Scientist: The target is the archaeal cell division protein SepF: MAHSPLYVKALPLQELDDVEIIKTEIRTGNILIVRITPLARKSVDETKLAITELTDHVKSIGGDIARLGEERIVITPPGVKIWRRETASPESAIPAVPLQKETLPGTS

The starting nanobody, numbered sequentially along its chain, is: QLQLVESGGGLVQAGGSMRLSCAASGTLEILAMGWHRQAPGKQRELVAKITSKFTKYDDSVKGRFTISRDNTKNTVYLQMNSLKVEDTAVYYCAALPDTLDISYYWGQGTQVTVSS

A model of the two together, with the target as the first chain:
Amino acid sequence: MAHSPLYVKALPLQELDDVEIIKTEIRTGNILIVRITPLARKSVDETKLAITELTDHVKSIGGDIARLGEERIVITPPGVKIWRRETASPESAIPAVPLQKETLPGTS
Amino acid sequence: QLQLVESGGGLVQAGGSMRLSCAASGTLEILAMGWHRQAPGKQRELVAKITSKFTKYDDSVKGRFTISRDNTKNTVYLQMNSLKVEDTAVYYCAALPDTLDISYYWGQGTQVTVSS
């Protein structure tokens, strides 16, 4: 038992300024579950900005981020990947047009 | 799926102006759109980004560049004024859709060259 525990921390996003607090928590190396509903009830525009800022920060450190239902997002540190079930059905395994995804180094 | 169609770019003299545009096609909701640039031998860096109404600019372009968005067409524009030689770079459109994966999509880039 040479390792400190990995925590899963639940945090609310209540105001746009909470983004800076959440960014600090991202650097601690834990998994975060962020409830976006409090801010989303007040401002869709600020919520979009908040999710964008968190995404940029997480990607810049090599972490991962995804929706966890309608009310939450999950953020993981480097080395922890969020598993995503592929949506392709067994009958349509060949995509017609590949999506362009971020393939370049992240920005900060 | 999301496809980005960029337009604009080219050669301009220092002090001049240029406008870039980028249209996102598809059915995905878009959280943010913006522009990054990469000068020769340098890393790609943010120029400007916009959500619905909030904007962010790199300090080197504040007051000279203006980003705007037509949400009815999912199109973003970058008005570049008072251009400087150091603004020479490949400019990439970027879009962040609101999907389970929450990952950026990138355009192919457009060259902007500012001559003295």

Every structure and outcome here is computed, and none comes from a binding measurement.

The first mutant changes binder Leu100 to Asp and Asp101 to Pro, in CDR3. Leu100 makes a backbone hydrogen bond with target Arg67, while Asp101 forms salt bridges with target Arg84 and Lys101. Does the pair help or hurt?

Colleague: It hurts badly in the prediction, leaving no reliable pose. Proline removes a charge and restricts the backbone, which may disturb the loop, but either edit could be responsible.

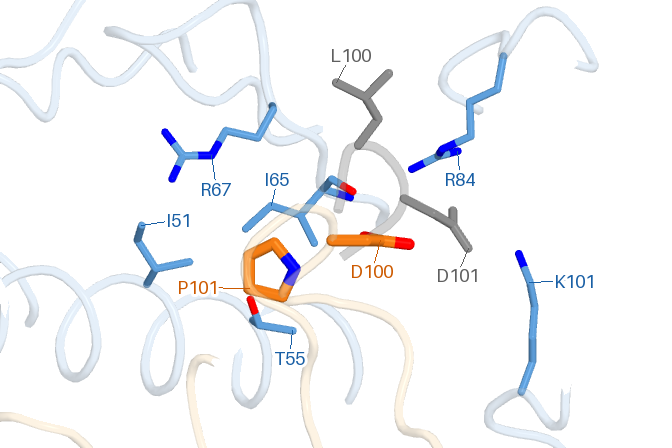
Leu100 to Asp and Asp101 to Pro near target Arg67, Arg84 and Lys101, with old side chains gray, new ones orange and target residues blue. Throughout, dashed lines are the polar contacts of just the one model drawn; a bond that most other predictions lack is treated as absent in the text.

Scientist: Binder Asp98, in CDR3, forms a salt bridge with target Arg67. Which direction does binding move with Asp98 to Tyr?

Colleague: Sharply downward, as modelled, with no convincing placement of the binder. In this sequence, the ring apparently cannot make up for the lost charge pair.

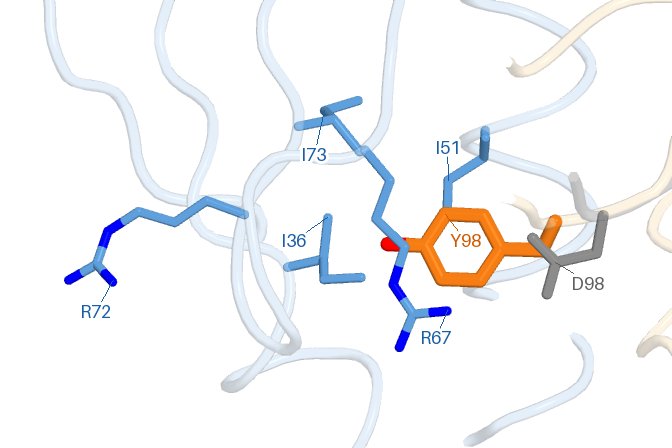
Asp98 to Tyr beside target Ile51, Arg67 and Ile73.

Scientist: In CDR2, binder Ser52 hydrogen-bonds to target Asp45. After Ser52 to Gly, does the binder attach better?

Colleague: Yes, it is predicted to attach better, and this becomes the current lead. Glycine only grazes target Asp45 and Lys48. The pose shifts, separating binder Gln1 from target Leu99 and breaking the bridge from binder Lys49 to target Glu53. Those losses don't explain a gain, though glycine's flexibility may let the loop settle more comfortably.

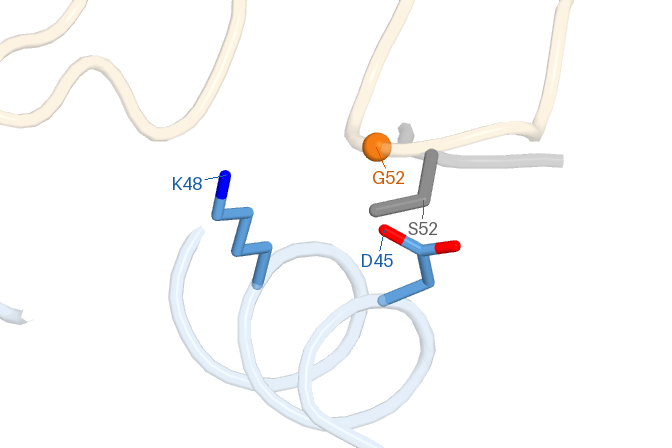
Ser52 to Gly beside target Asp45 and Lys48.

Scientist: Binder Leu28, in CDR1, has no lasting target contact, and Asp101 lies against target Arg84 in a salt bridge. What is the net effect of Leu28 to Phe with Asp101 to Glu?

Colleague: Essentially none is predicted, so the current lead stays. The phenylalanine brushes target Ile94, and the glutamate rests on Arg84 without the bridge as the pose adjusts. That bridge may be dispensable here.

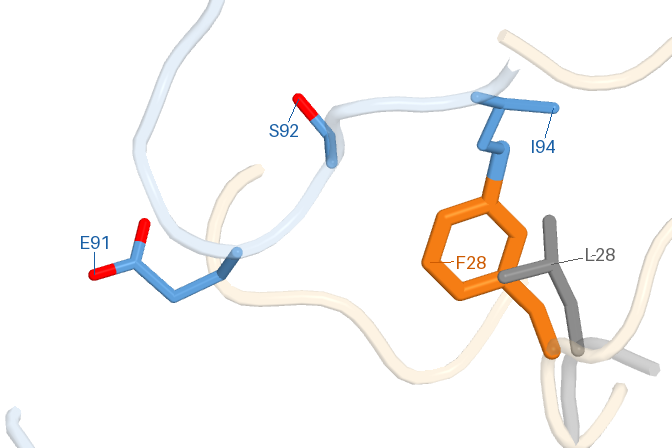
Leu28 to Phe near target Glu91, Ser92 and Ile94.

Scientist: In the binder's CDR2, Lys49 pairs with target Asp56, and Phe54 covers target Asp45, Glu46 and Leu49. What impact do Lys49 to Asn and Phe54 to Tyr have on binding strength?

Colleague: Predicted strength decreases greatly, and no trustworthy pose emerges. Tyrosine preserves the ring, whereas asparagine cannot preserve the salt bridge, so I suspect position 49, although this mutant doesn't isolate it.

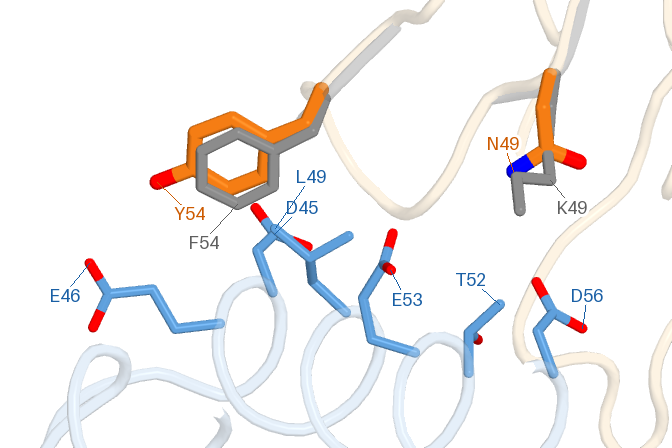
Lys49 to Asn and Phe54 to Tyr near target Asp45, Glu46, Leu49 and Asp56.

Scientist: Do Asp101 to Trp and Ile102 to Gln help or hurt? In CDR3, the aspartate pairs with target Arg84, and the isoleucine nestles against target Thr55, Ile65 and Ala66.

Colleague: They hurt predicted binding. Tryptophan spreads over target Arg84, Ala88, Ser89 and Pro90, and binder Tyr105 also reaches Pro90. But glutamine loses Thr55, and the shifted binder gives up its backbone bond from Leu100 to target Arg67. Extra surface contact seems a poor trade for that bond and nonpolar packing.

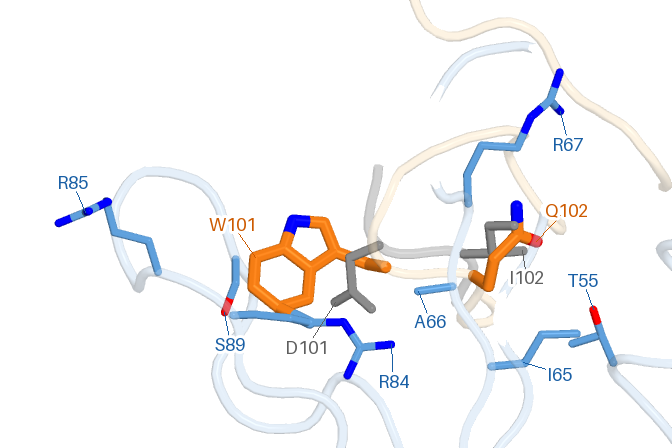
Asp101 to Trp and Ile102 to Gln near target Thr55, Ile65, Ala66 and Arg84.

Scientist: Which way does binding move with just Ile102 to Val, at that same patch of target Thr55, Ile65 and Ala66?

Colleague: Downward, in the prediction. The pose moves, and valine keeps Thr55 and Ala66 but misses Ile65. It is still nonpolar but one carbon smaller, which suggests that reach matters here.

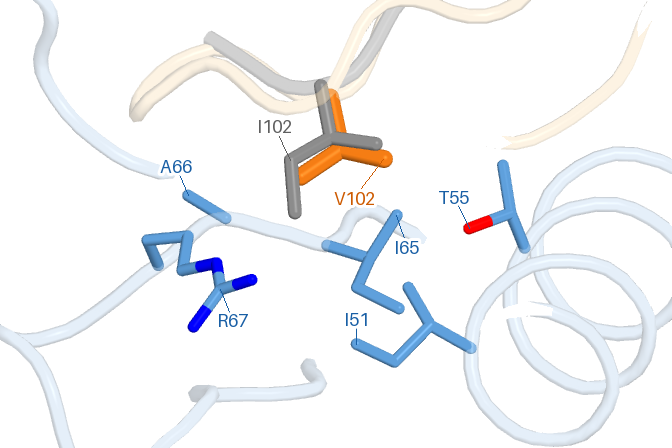
Ile102 to Val beside target Thr55, Ile65 and Ala66.

Scientist: Take Lys49 to Asn with Phe54 to His, replacing the binder's bridge to target Asp56 and its ring over target Asp45, Glu46 and Leu49. Does it attach better?

Colleague: No, it is expected to attach far less well, and its position becomes uncertain. Both mutants carrying Asn49 fare badly, which points toward the bridge, though the smaller, more polar histidine may add a cost.

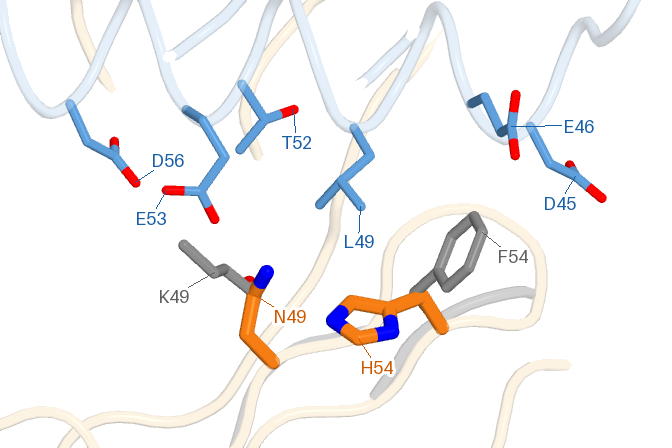
Lys49 to Asn and Phe54 to His near target Asp45, Glu46, Leu49 and Asp56.

Scientist: Binder Leu31, in CDR1, leans on target Lys48 and Ile51. What is the net effect of Leu31 to Lys?

Colleague: A large net loss in computed binding, with no dependable pose. Leucine suits Ile51 and the hydrocarbon stem of Lys48. A positive charge there probably suffers both partial burial and repulsion from the target's lysine.

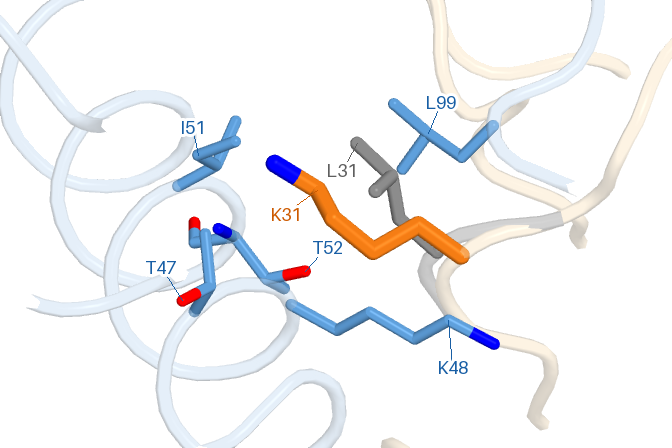
Leu31 to Lys beside target Lys48 and Ile51.

Scientist: Identify the impact of Phe54 to Arg with Leu100 to Tyr. The binder's phenylalanine covers target Asp45, Glu46 and Leu49, while its leucine touches target Arg67 and bonds to its backbone.

Colleague: Modelled binding strength decreases. Tyrosine keeps both Arg67 interactions and adds a hydrogen bond to the backbone of target Trp83. The new arginine retains only Leu49, and binder Lys53 slips off target Asp45 as the pose changes. The thinner CDR2 packing may outweigh the added bond.

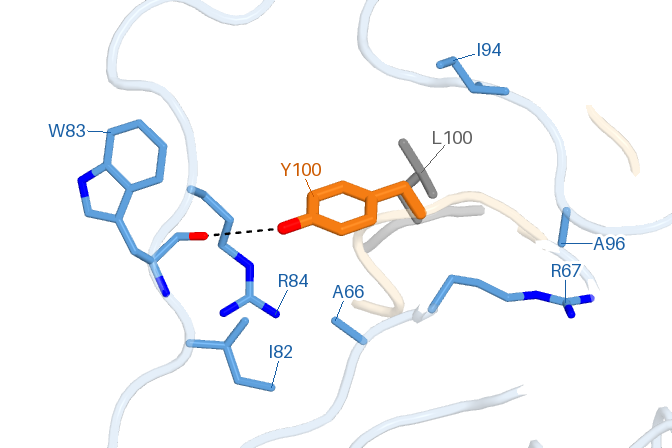
Leu100 to Tyr near target Arg67 and Trp83.

Scientist: Binder Thr51, in CDR2, sits against target Lys48, Leu49 and Thr52, and Ile102 against target Thr55, Ile65 and Ala66. Does Thr51 to Gln with Ile102 to Gln help or hurt?

Colleague: It is predicted to hurt severely, and no clear binding arrangement remains. Long polar side chains may fit poorly at these packed sites, but their separate costs are unknown.

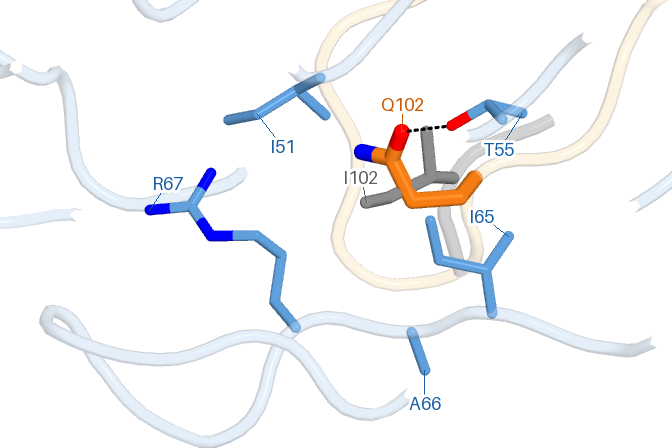
Ile102 to Gln beside target Thr55, Ile65 and Ala66.

Scientist: Where does binding go with Phe54 to Asn alone, taking the binder's ring off target Asp45, Glu46 and Leu49?

Colleague: Steeply downward, by prediction. Like arginine, asparagine holds only Leu49, and the shifted binder again loses the contact between its Lys53 and target Asp45. Despite its acidic residues, this helical patch seems to prefer a broad aromatic face.

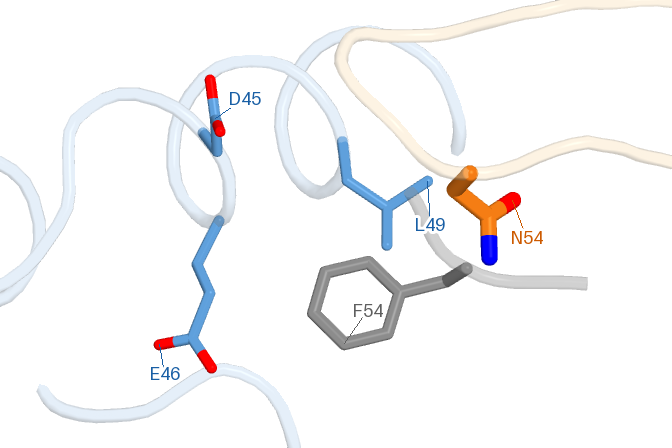
Phe54 to Asn beside target Asp45, Glu46 and Leu49.

Scientist: Binder Leu28 has no consistent partner, while Leu100 has its packing and backbone bond with target Arg67. After Leu28 to Lys and Leu100 to Glu, does the binder attach better?

Colleague: Yes, the modelled attachment is better, and both edits join Gly52 in the current lead. In the adjusted pose, Lys28 still has no steady partner, and Glu100 keeps only the backbone bond. The contacts don't explain the gain. Perhaps charged residues suit these positions because they are exposed to water.

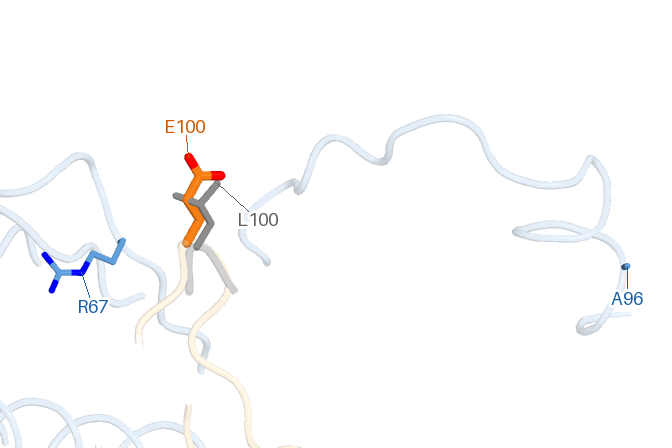
Leu100 to Glu near target Arg67 and Ala96.

Scientist: Binder Glu100 now holds that backbone bond, and Ile102 touches target Thr55, Ile65, Ala66 and Arg67. What is the net effect of Glu100 to Pro with Ile102 to Leu?

Colleague: No appreciable effect is predicted, so neither is kept. The pose shifts, but proline preserves the backbone bond, and binder Asp101 gains a backbone hydrogen bond to target Arg84. Leucine meets target Ile51, Ile65 and Ala66. It plausibly supplies the nonpolar reach that valine lacks.

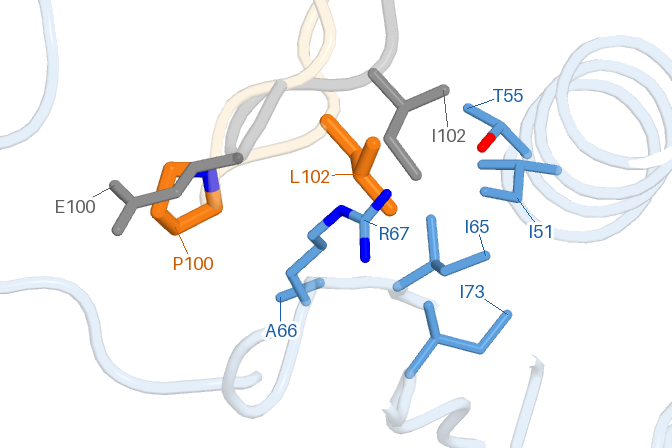
Glu100 to Pro and Ile102 to Leu near target Ile51, Ile65, Ala66 and Arg67.

Scientist: In CDR3, binder Asp98 bridges to target Arg67, which binder Thr99 only skims. Which direction does binding move with Asp98 to Tyr plus Thr99 to Ser?

Colleague: Upward in the prediction, making this the current lead. Tyrosine settles against target Ile51, Arg67 and Ile73, and the backbone bond to Arg67 passes from binder Glu100 to Ser99. Binder Glu100 and Ile102 gain backbone hydrogen bonds to target Arg84 and Lys59, respectively. In exchange, binder Glu29 loses a bridge to target Lys48, binder Ala32 leaves target Thr52, and binder Asp101 approaches the like-charged target Asp64.

The same tyrosine fares badly alone in the starting design, so context matters. Ser99, the edits already carried forward, or both may let the loop rearrange to accommodate the ring.

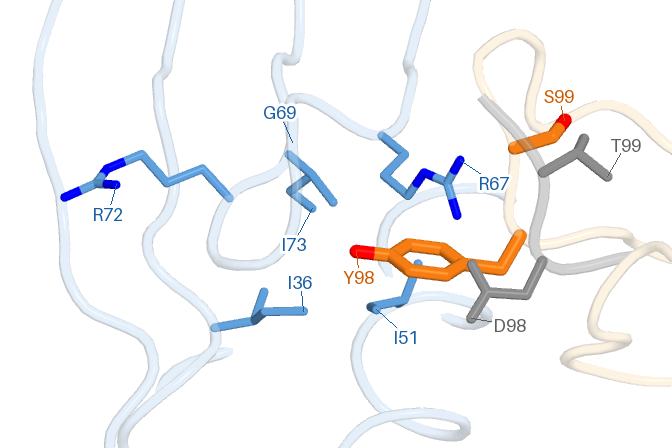
Asp98 to Tyr and Thr99 to Ser near target Ile51, Arg67 and Ile73.

Scientist: Also in CDR3, binder Leu96 rests on target Thr52 and Thr55, and Ser103 hydrogen-bonds to target Lys59. How do Leu96 to Lys and Ser103 to Gly affect binding strength?

Colleague: Computed strength falls a long way, without a credible pose. Lysine may bury a charge against the helix, while glycine removes a hydroxyl and may loosen the loop. Either could account for it.

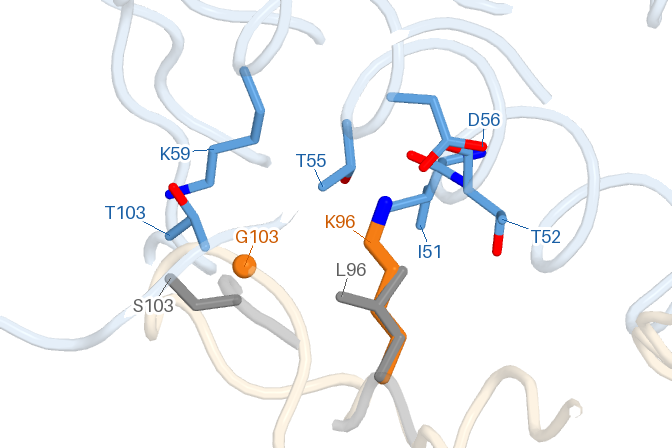
Leu96 to Lys and Ser103 to Gly near target Thr52, Thr55 and Lys59.

Scientist: Binder Lys53, in CDR2, lies against target Asp45 and forms a salt bridge with it. Does Lys53 to Asn help or hurt?

Colleague: Neither, as predicted, and the current lead stands. Asparagine stays against Asp45 and makes a hydrogen bond, which apparently substitutes adequately for the charge pair.

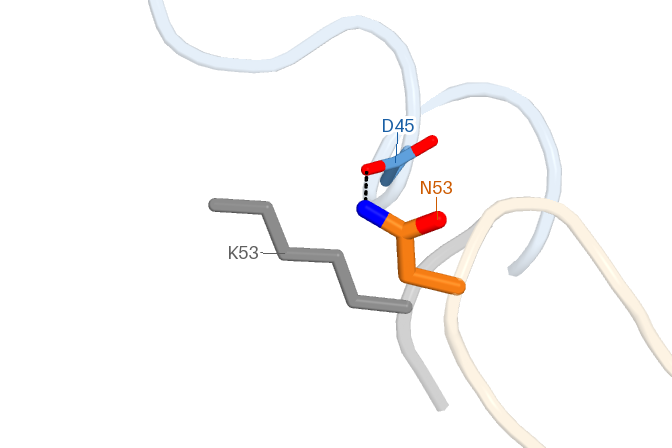
Lys53 to Asn beside target Asp45.

Scientist: And which way does binding move with Phe54 to Tyr alone, where the binder's ring covers target Asp45, Glu46 and Leu49?

Colleague: Predicted binding stays about flat, so phenylalanine remains. Tyrosine covers the same residues, supporting the preference for a large aromatic ring. This also implicates Lys49 to Asn in their earlier pairing, although the surrounding sequence now differs.

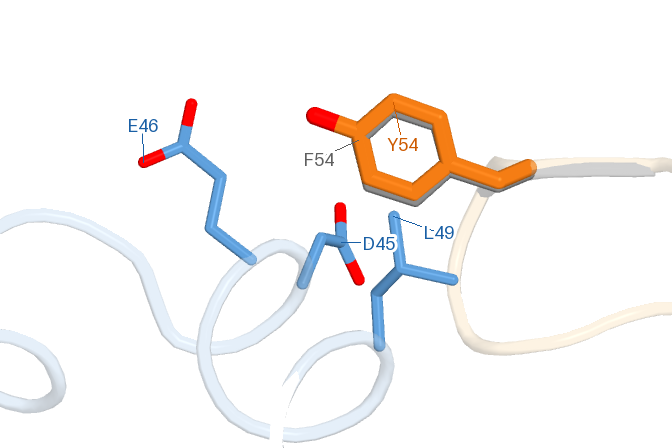
Phe54 to Tyr beside target Asp45, Glu46 and Leu49.

Scientist: Binder Leu96 contacts target Thr52 and Thr55, while Asp101 bridges to target Arg84 close to target Asp64. After Leu96 to Ser and Asp101 to Met, is attachment better?

Colleague: No, it is predicted to be much weaker, with no well-defined pose. Serine is probably too small and polar to replace leucine, and methionine gives up the bridge along with any repulsion. Both mutants that replace Leu96 fare badly, though neither isolates it.

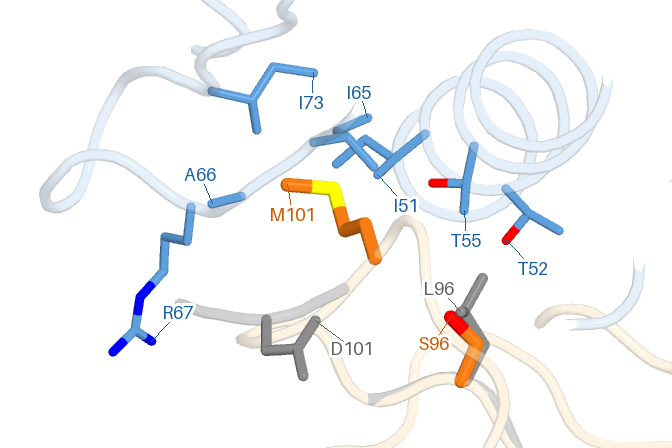
Leu96 to Ser and Asp101 to Met near target Thr52, Thr55 and Ile65.

Scientist: Which design is best overall?

Colleague: The one carrying Leu28 to Lys, Ser52 to Gly, Asp98 to Tyr, Thr99 to Ser and Leu100 to Glu. Its interface is confidently modelled, and it is predicted to bind far better than the start.

Its sequence is: QLQLVESGGGLVQAGGSMRLSCAASGTKEILAMGWHRQAPGKQRELVAKITGKFTKYDDSVKGRFTISRDNTKNTVYLQMNSLKVEDTAVYYCAALPYSEDISYYWGQGTQVTVSS

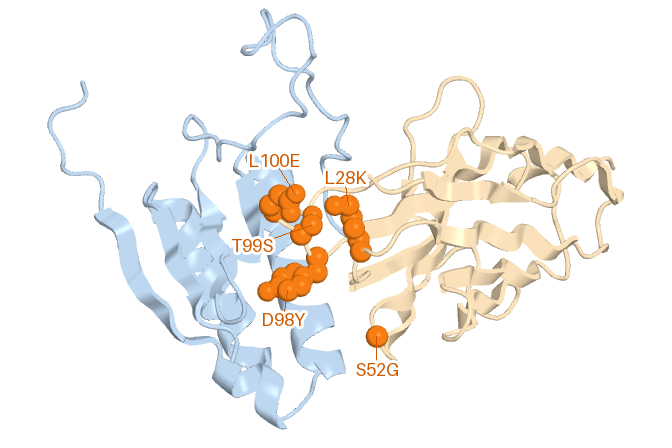
The final complex, with SepF pale blue, the binder pale orange and side chains that differ from the start as orange spheres.

Scientist: So what does this target want from a binder?

Colleague: Along the target's helix, the predictions favor nonpolar side chains at binder positions 31 and 96, a compact threonine at 51, and phenylalanine or tyrosine at 54. Binder Lys49 and Tyr104 engage target Asp56, and either lysine or asparagine at 53 serves target Asp45.

Toward the target's strands, they favor a nonpolar residue as large as isoleucine at binder position 102 and a CDR3 backbone bond to target Arg67. Binder Tyr98 adds packing on target Ile51 and Ile73, but is favored only alongside the other retained edits. Binder positions 28 and 100 accept varied side chains, and glycine is preferred to serine at 52.

The predictions argue against lysine at binder position 31, losing the ring at 54 and shortening 102. Less directly, paired edits warn against removing the charge at 49 or putting lysine or serine at 96 and glutamine at 51 or 102. They favor preserving this central packing over adding contacts at its edge.